The target was a bacterial PqqD family protein.

Target sequence: MNASTGQLDIKFEKNPSVVTRKVAGETILVPITKSIGNEPCLYTLDDTATFLWERLDGQRTGRDLVNELALSYEVGQEQAVTDVQAFLEQLKSVELVRSL

Starting nanobody (VHH) binder, numbered sequentially along the chain: QVQLQESGGGLVQAGGSLRLSCAASGHVNLIKSVGWFRQAPGKEREFVGAIRWSDGATSYADSVKDRFTISRDNAKNTVYLEMNNLKPEDTAVYYCAAELDLSLIKPIGGPVIYWGQGTQVTVSS

Here is the predicted structure of the unmutated complex.
């Protein structure tokens, strides 16, 4: 079984230690706790990433995110899977999200 | 997160050779590049060389050019530093570091880098 298929059935939520800020139309993520050392690191998200970030609510699975992205941006299912998986992997790599 | 573990350090005579390994685990598919750095006692950490993940392009500090070679084994997620014609001034703790490719969640203030714990290389005269 492909490990990426299992991720689509997992629910994700924003790490509670991450604060979301909107500044001049940009979405900025501000981690409060430093899991990758003692230096703070801020992140900026584009429109697509912001769309997905806002839906990380502990109740949606990766597959729910795929379906909503595909509907909202009129992209193919396979491309939406690729985009959501890359997004979730990057968020997990720097501990901005938690899987449930 | 990416975890890096260096190995292969030790004592070697001047003129000798040594090969260091940097084994990566965790989110390894997000690695953009791996670099080698070294720190001798009382000195600042200095760049030794790096390899880019996408095409294998390498770069080296002038002090080690033509003596050190960086390569990787994609199947093992391991980067190597082959050190030839070693000199006493190469004595240092050697570190590998991985820069992540975070194209969708762009870090502000510079790249996200994960460091290994270091391995000692001692070159005796």
């Amino acid at each position: 079984m492909n490990a990426s298929t299992g991720q689509l059935d997992i629910k994700f939520e924003k790490n509670p230690s991450v604060v979301t800020r909107k500044v001049a139309g940009e979405t900025i993520l501000v981690p409060i706790t430093k899991s990758i050392g003692n230096e703070p690191c801020l992140y900026t998200l584009d429109d697509t990433a912001t769309f997905l970030w806002e839906r990380l609510d502990g109740q949606r699975t990766g597959r729910d995110l795929v379906n909503e992205l595909a509907l909202s941006y009129e992209v193919g299912q396979e491309q939406a899977v690729t985009d959501v998986q890359a997004f979730l992997e990057q968020l997990k790599s720097v501990e901005l999200v938690r899987s449930l | 997160q990416v975890q890096l573990q260096e190995s292969g350090g030790g004592l070697v005579q001047a003129g000798g050779s040594l090969r260091l390994s940097c084994a990566a685990s965790g989110h390894v598919n997000l690695i953009k590049s791996v670099g080698w750095f070294r720190q001798a006692p009382g000195k600042e950490r200095e760049f030794v060389g790096a390899i880019r993940w996408s095409d294998g392009a390498t770069s080296y500090a002038d002090s080690v050019k033509d003596r050190f070679t960086i390569s990787r084994d994609n199947a093992k997620n391991t980067v190597y530093l082959e050190m030839n014609n070693l000199k006493p001034e190469d004595t240092a703790v050697y570190y590998c570091a991985a820069e992540l490719d975070l194209s969708l969640i762009k870090p502000i203030g510079g790249p996200v880098i994960y460091w290994g714990q270091g391995t000692q290389v001692t070159v005796s005269s």

All structures and effects on binding described here were computed, and none was tested by experiment.

Under p.Leu100Phe, predicted binding to the target was essentially unaffected. In the binder's CDR3, Leu100 had only grazed target Ser93, whereas the larger phenylalanine packed against it. The closer contact with this small polar residue brought no evident benefit, and the starting sequence remained the baseline, the best design so far.

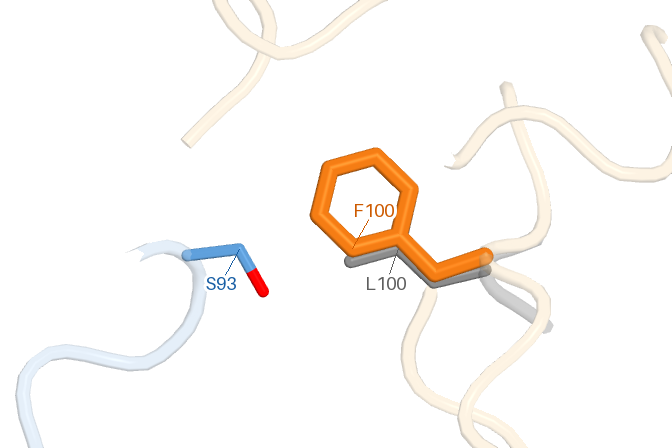
The p.Leu100Phe substitution beside target Ser93, with the old side chain in gray, the new one in orange and the target in blue. Each close-up shows one of several predicted models, with close polar atoms joined by dashes; the description keeps to bonds found in a majority of the models.

Predicted affinity following p.Leu102Phe turned out about the same. The new CDR3 ring retained the leucine's contact with target Gln90 and also reached target Val94. Binder Ser103 and Ile105 gained hydrogen bonds to Gln90, while binder Leu104 stopped packing against it. These changes may have offset one another, and the baseline was kept.

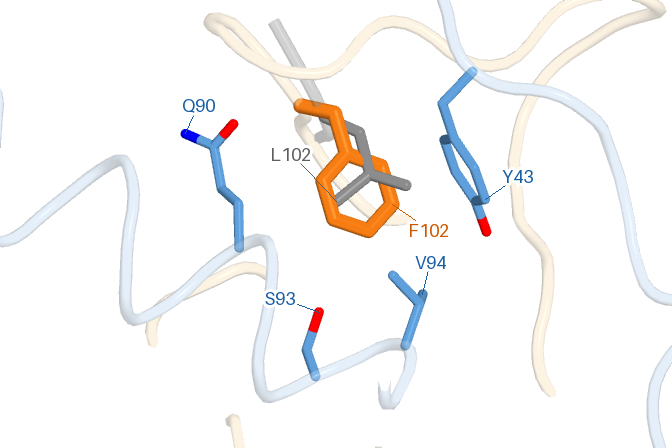
The p.Leu102Phe substitution with target Tyr43, Gln90, Ser93 and Val94.

What p.Ile108Tyr produced was weaker predicted binding. Ile108 in CDR3 had formed a main-chain hydrogen bond with target Leu42 and rested against target Leu42, Tyr43 and Thr44. The tyrosine design could not be placed reliably on the target and was discarded. A large ring may have been hard to accommodate where the two backbones lay so close.

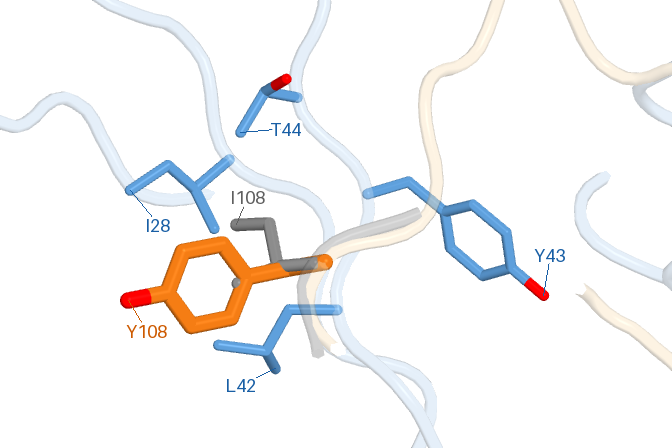
The p.Ile108Tyr substitution with target Ile28, Leu42, Tyr43 and Thr44.

The p.Pro107Gln variant, built from the baseline, was predicted to be the weaker binder. Pro107 had lain against target Tyr43, between two CDR3 residues that hydrogen-bonded to the target backbone. With glutamine, the binding geometry was uncertain. Proline, which was retained, plausibly supplied both a nonpolar face for the aromatic ring and a restraint on the loop.

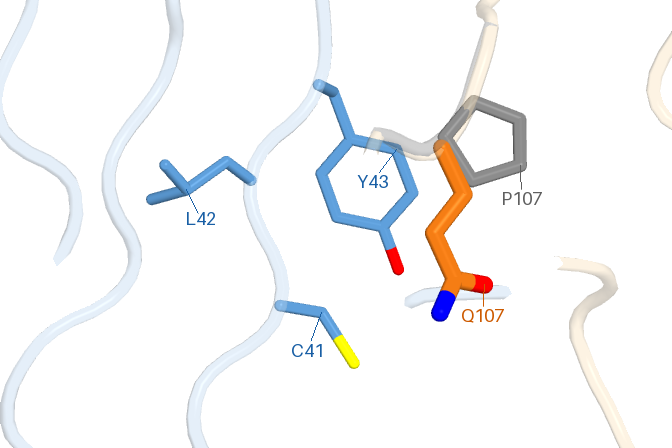
The p.Pro107Gln substitution with target Cys41, Leu42 and Tyr43.

When placed in the baseline, p.Leu104Asn seemed inconsequential for modeled binding. This CDR3 leucine had contacted Ala86, Phe87 and Gln90 on a target helix. Asparagine kept only the Gln90 contacts, adding a hydrogen bond there, and binder Asn29 lost its hydrogen bond to target Glu89. The new polar interaction may have compensated for the losses, but the substitution was not adopted.

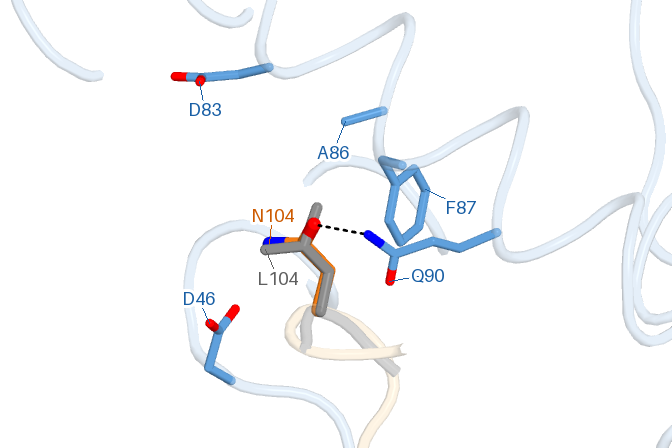
The p.Leu104Asn substitution with target Asp83, Ala86, Phe87 and Gln90.

Under p.Leu30Ile together with p.Pro107Leu, computed binding was worse. Leu30 in CDR1 had packed against target Glu89 and Gln90, and Pro107 in CDR3 against target Tyr43. No dependable arrangement of the complex emerged, and both substitutions were dropped. The result resembled the earlier replacement of the proline, although the two effects could not be separated.

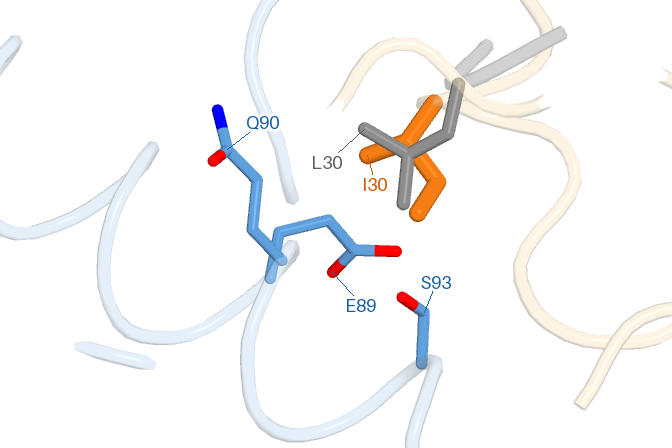
The p.Leu30Ile substitution with target Glu89, Gln90 and Ser93.

Modeled affinity following p.Ile105Leu was effectively unchanged. Both isomers contacted target Phe87, Gln90 and Leu91 from CDR3. Leucine exchanged target Leu45 for Tyr43 and added a main-chain hydrogen bond with target Thr44, while binder Ser103 lost its backbone hydrogen bond to Gln90. This largely hydrophobic site appeared to accept either shape, and isoleucine stayed.

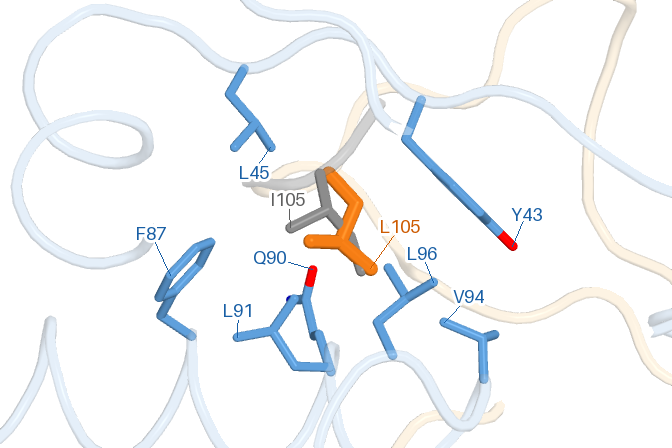
The p.Ile105Leu substitution with target Tyr43, Leu45, Phe87, Gln90 and Leu91.

What p.Val112Thr yielded was a drop in predicted binding. Val112 in CDR3 had made only glancing contact with target Cys41, Tyr43 and Val94, yet the threonine design lacked a well-defined binding mode. Because threonine is similar in size but carries a hydroxyl in place of a methyl group, polarity in these mostly nonpolar surroundings was a possible cause. Valine was kept.

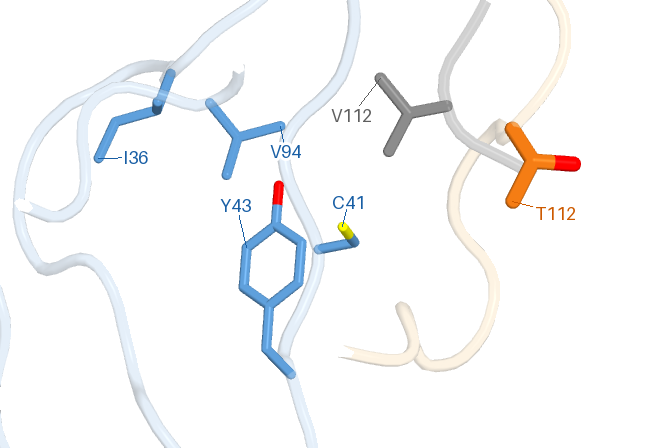
The p.Val112Thr substitution with target Ile36, Cys41, Tyr43 and Val94.

The p.Lys106Val variant was predicted to bind neither more nor less strongly than the baseline, and was set aside. It preserved this CDR3 position's main-chain hydrogen bond with target Thr44 and added packing there, while the bond between binder Asn29 and target Glu89 disappeared. The backbone therefore seemed to matter more here than the side chain.

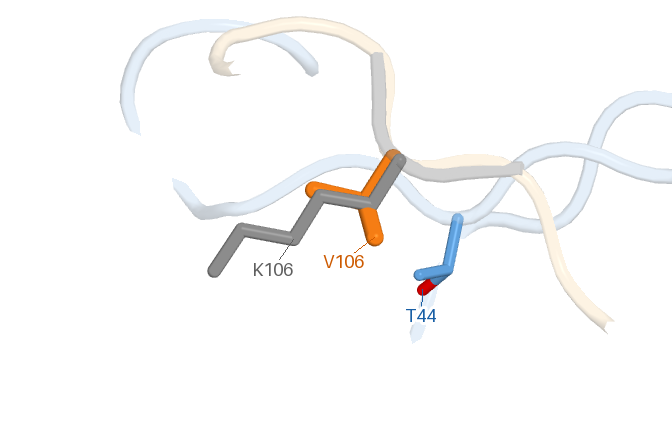
The p.Lys106Val substitution with target Thr44.

Introduced into the baseline, p.Leu104Trp appeared favorable to computed binding. Tryptophan maintained the leucine's contacts with target Ala86, Phe87 and Gln90 and extended to target Thr48, Ala49 and Asp83. Binder Ser103 gained a hydrogen bond to Gln90, although binder Ile105 lost its packing against Phe87. The broad indole probably covered helical surface beyond the reach of leucine or asparagine. This design became the baseline.

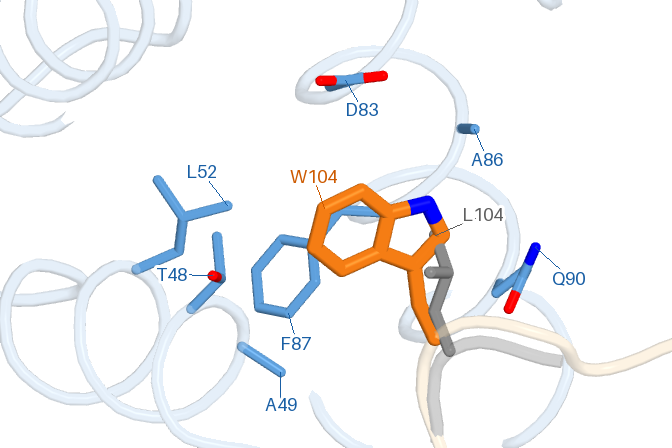
The p.Leu104Trp substitution with target Thr48, Ala49, Asp83, Ala86, Phe87 and Gln90.

Under p.Tyr114Phe, predicted binding was better. Tyr114 in CDR3 had packed against target Ile36 and hydrogen-bonded to the backbone of target Ser93. Phenylalanine, which lacks the hydroxyl, merely brushed Ser93, so the contacts did not explain the gain. The substitution was carried forward alongside Trp104.

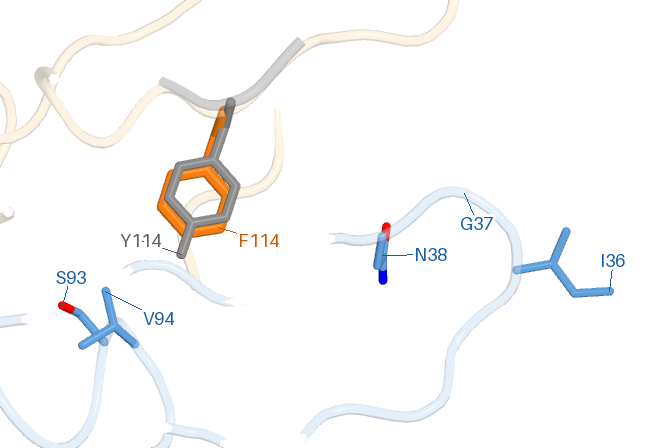
The p.Tyr114Phe substitution with target Ile36, Gly37, Asn38, Ser93 and Val94.

Computed affinity following p.Leu100Thr turned out lower. Binder Leu100 had lightly touched target Ser93 and Val94, whereas the shorter, more polar threonine made no persistent contact. Since phenylalanine had been tolerated earlier, nonpolar bulk may have helped to support CDR3 here. The baseline was unchanged.

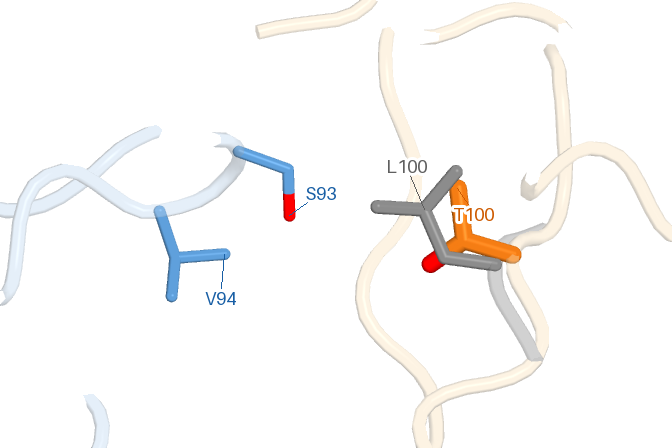
The p.Leu100Thr substitution with target Ser93 and Val94.

What p.Asp101Ala and p.Leu102Tyr jointly produced was weaker modeled binding. In CDR3, alanine gave up the aspartate's marginal contact with target Gln90, while tyrosine kept Gln90, reached target Val94 and hydrogen-bonded to target Ser93. Binder Trp104 gained target Leu52, and binder Ile105 traded target Gln90 for Leu96. The contacts offered no clear reason for the decline, which could not be assigned to either substitution, and neither was kept.

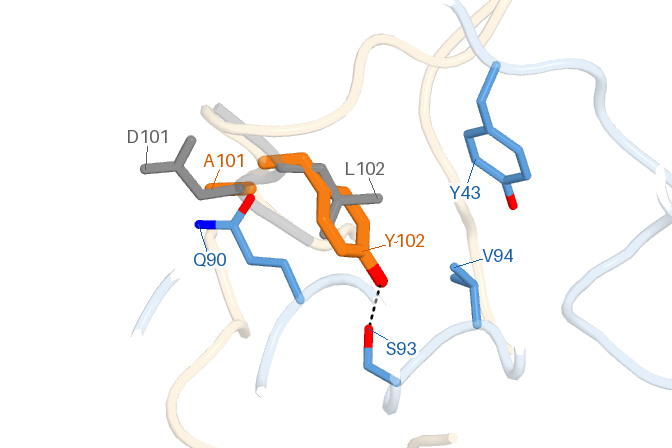
The p.Leu102Tyr and p.Asp101Ala substitutions with target Tyr43, Gln90, Ser93 and Val94.

The p.Leu100His variant was computed to bind more weakly than the baseline and was rejected. Histidine replaced the leucine's faint contacts with a hydrogen bond to target Ser93. Elsewhere, binder Phe114 gained packing against target Ile36, and binder Gln1 lost packing against target Glu95. As with threonine, a more polar residue seemed a poor replacement, even when it found a hydrogen-bonding partner.

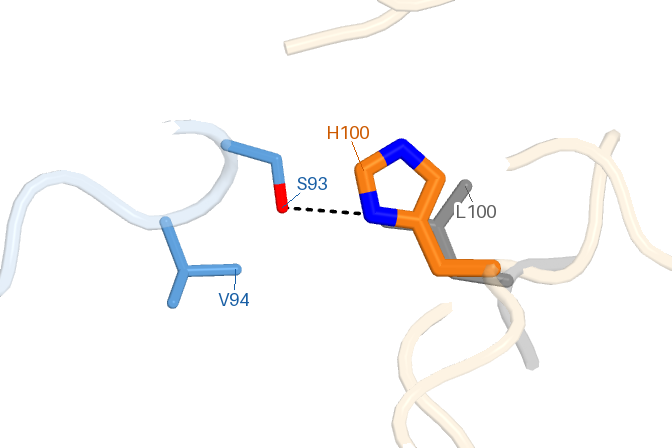
The p.Leu100His substitution with target Ser93 and Val94.

Placed together in the baseline, p.His27Glu and p.Leu100Pro seemed unfavorable to predicted binding. In CDR1, glutamate kept the histidine's contacts with target Glu89 and Ser93 but lost target Lys92, and in CDR3, proline had no stable target contact. Charge repulsion near Glu89 or the loss of leucine's bulk could have contributed, but neither was isolated. The pair was not retained.

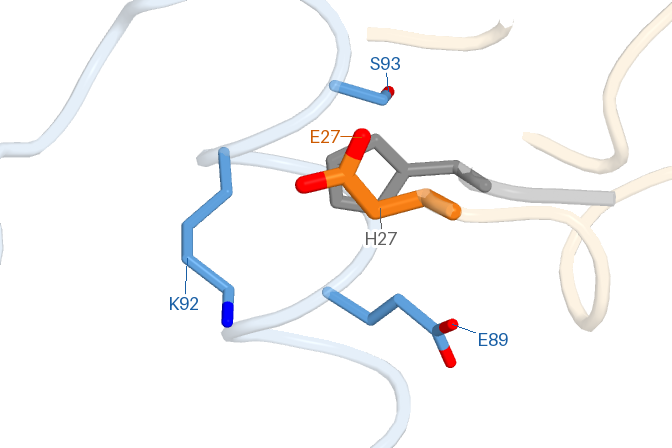
The p.His27Glu substitution with target Glu89, Lys92 and Ser93.

Under p.Arg52Asn combined with p.Asp101Glu, modeled binding was better. Neither residue at CDR2 position 52 engaged the target consistently, and glutamate at CDR3 position 101, like aspartate, only skimmed target Gln90. Binder Val112, however, gained packing against target Val94. This suggested an indirect adjustment of the loop, which could not be credited to either substitution alone. Both entered the baseline.

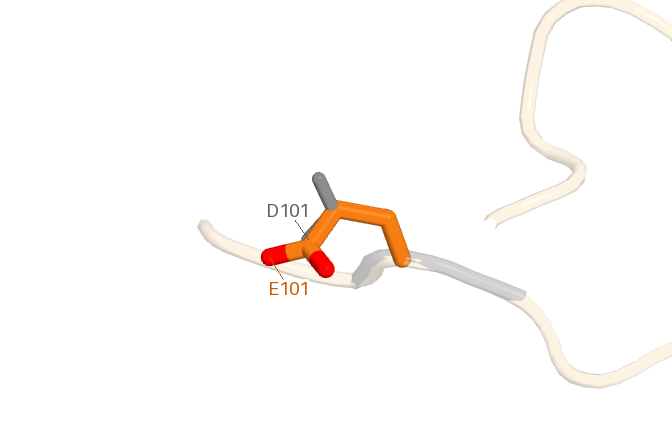
The p.Asp101Glu substitution, with no target residue near enough to be drawn.

Predicted affinity following p.Val112Pro was lower. Binder Val112 by then packed against target Tyr43 and Val94, and proline kept only Val94. Losing the aromatic contact, or constraining the backbone, may have been responsible. As in the comparison with threonine, valine was retained.

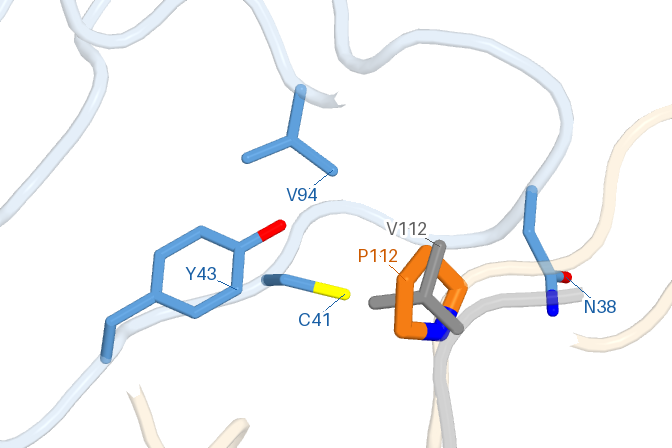
The p.Val112Pro substitution with target Asn38, Cys41, Tyr43 and Val94.

What p.Gly56Ser gave was essentially unaltered predicted binding. Neither glycine nor serine at this CDR2 position made lasting contact with the target, which probably explained the tolerance. Elsewhere, binder Trp104 gained target Leu52 and binder Val112 lost its packing against target Val94. The substitution was not adopted.

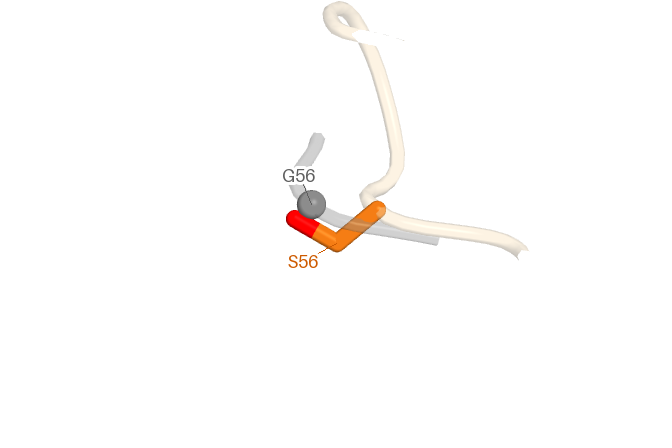
The p.Gly56Ser substitution, with no target residue near enough to be drawn.

The best design overall carried p.Arg52Asn, p.Asp101Glu, p.Leu104Trp and p.Tyr114Phe. It was predicted to bind far better than the starting nanobody, although its interface was modeled with only moderate confidence.

Final sequence: QVQLQESGGGLVQAGGSLRLSCAASGHVNLIKSVGWFRQAPGKEREFVGAINWSDGATSYADSVKDRFTISRDNAKNTVYLEMNNLKPEDTAVYYCAAELELSWIKPIGGPVIFWGQGTQVTVSS

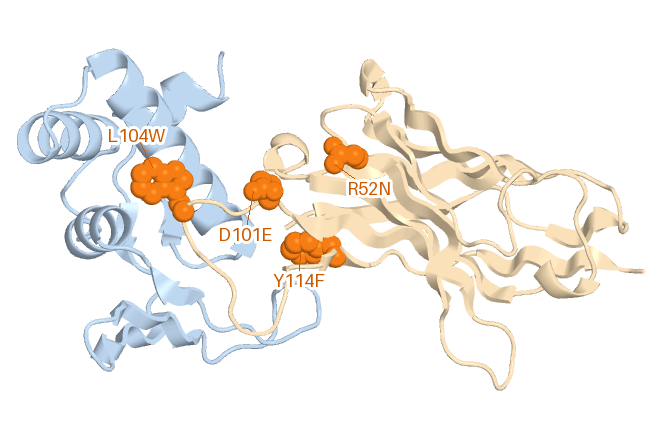
The final complex, with the target in pale blue, the binder in pale orange and the side chains that differ from the start as orange spheres.

Taken together, the predictions favored a binder whose CDR3 paired its backbone with target Leu42 and Thr44, through positions 108 and 106, and laid nonpolar side chains against the adjoining strand and helices. The preferred binder residues were a broad tryptophan at 104, either isoleucine or leucine at 105, proline at 107 against target Tyr43, and branched aliphatic residues at 108 and 112. Binder Leu102 and Ser103 engaged target Gln90, while binder Gln1, His27 and Leu30 covered the target surface from Glu89 to Glu95. At the margins, the models favored a sizable nonpolar residue at binder position 100, phenylalanine over tyrosine at 114, and Asn52 with Glu101 as a pair. They disfavored replacing binder Pro107, or placing tyrosine at 108, threonine or proline at 112, or threonine or histidine at 100. An added hydrogen bond alone was no reliable guide to stronger predicted binding.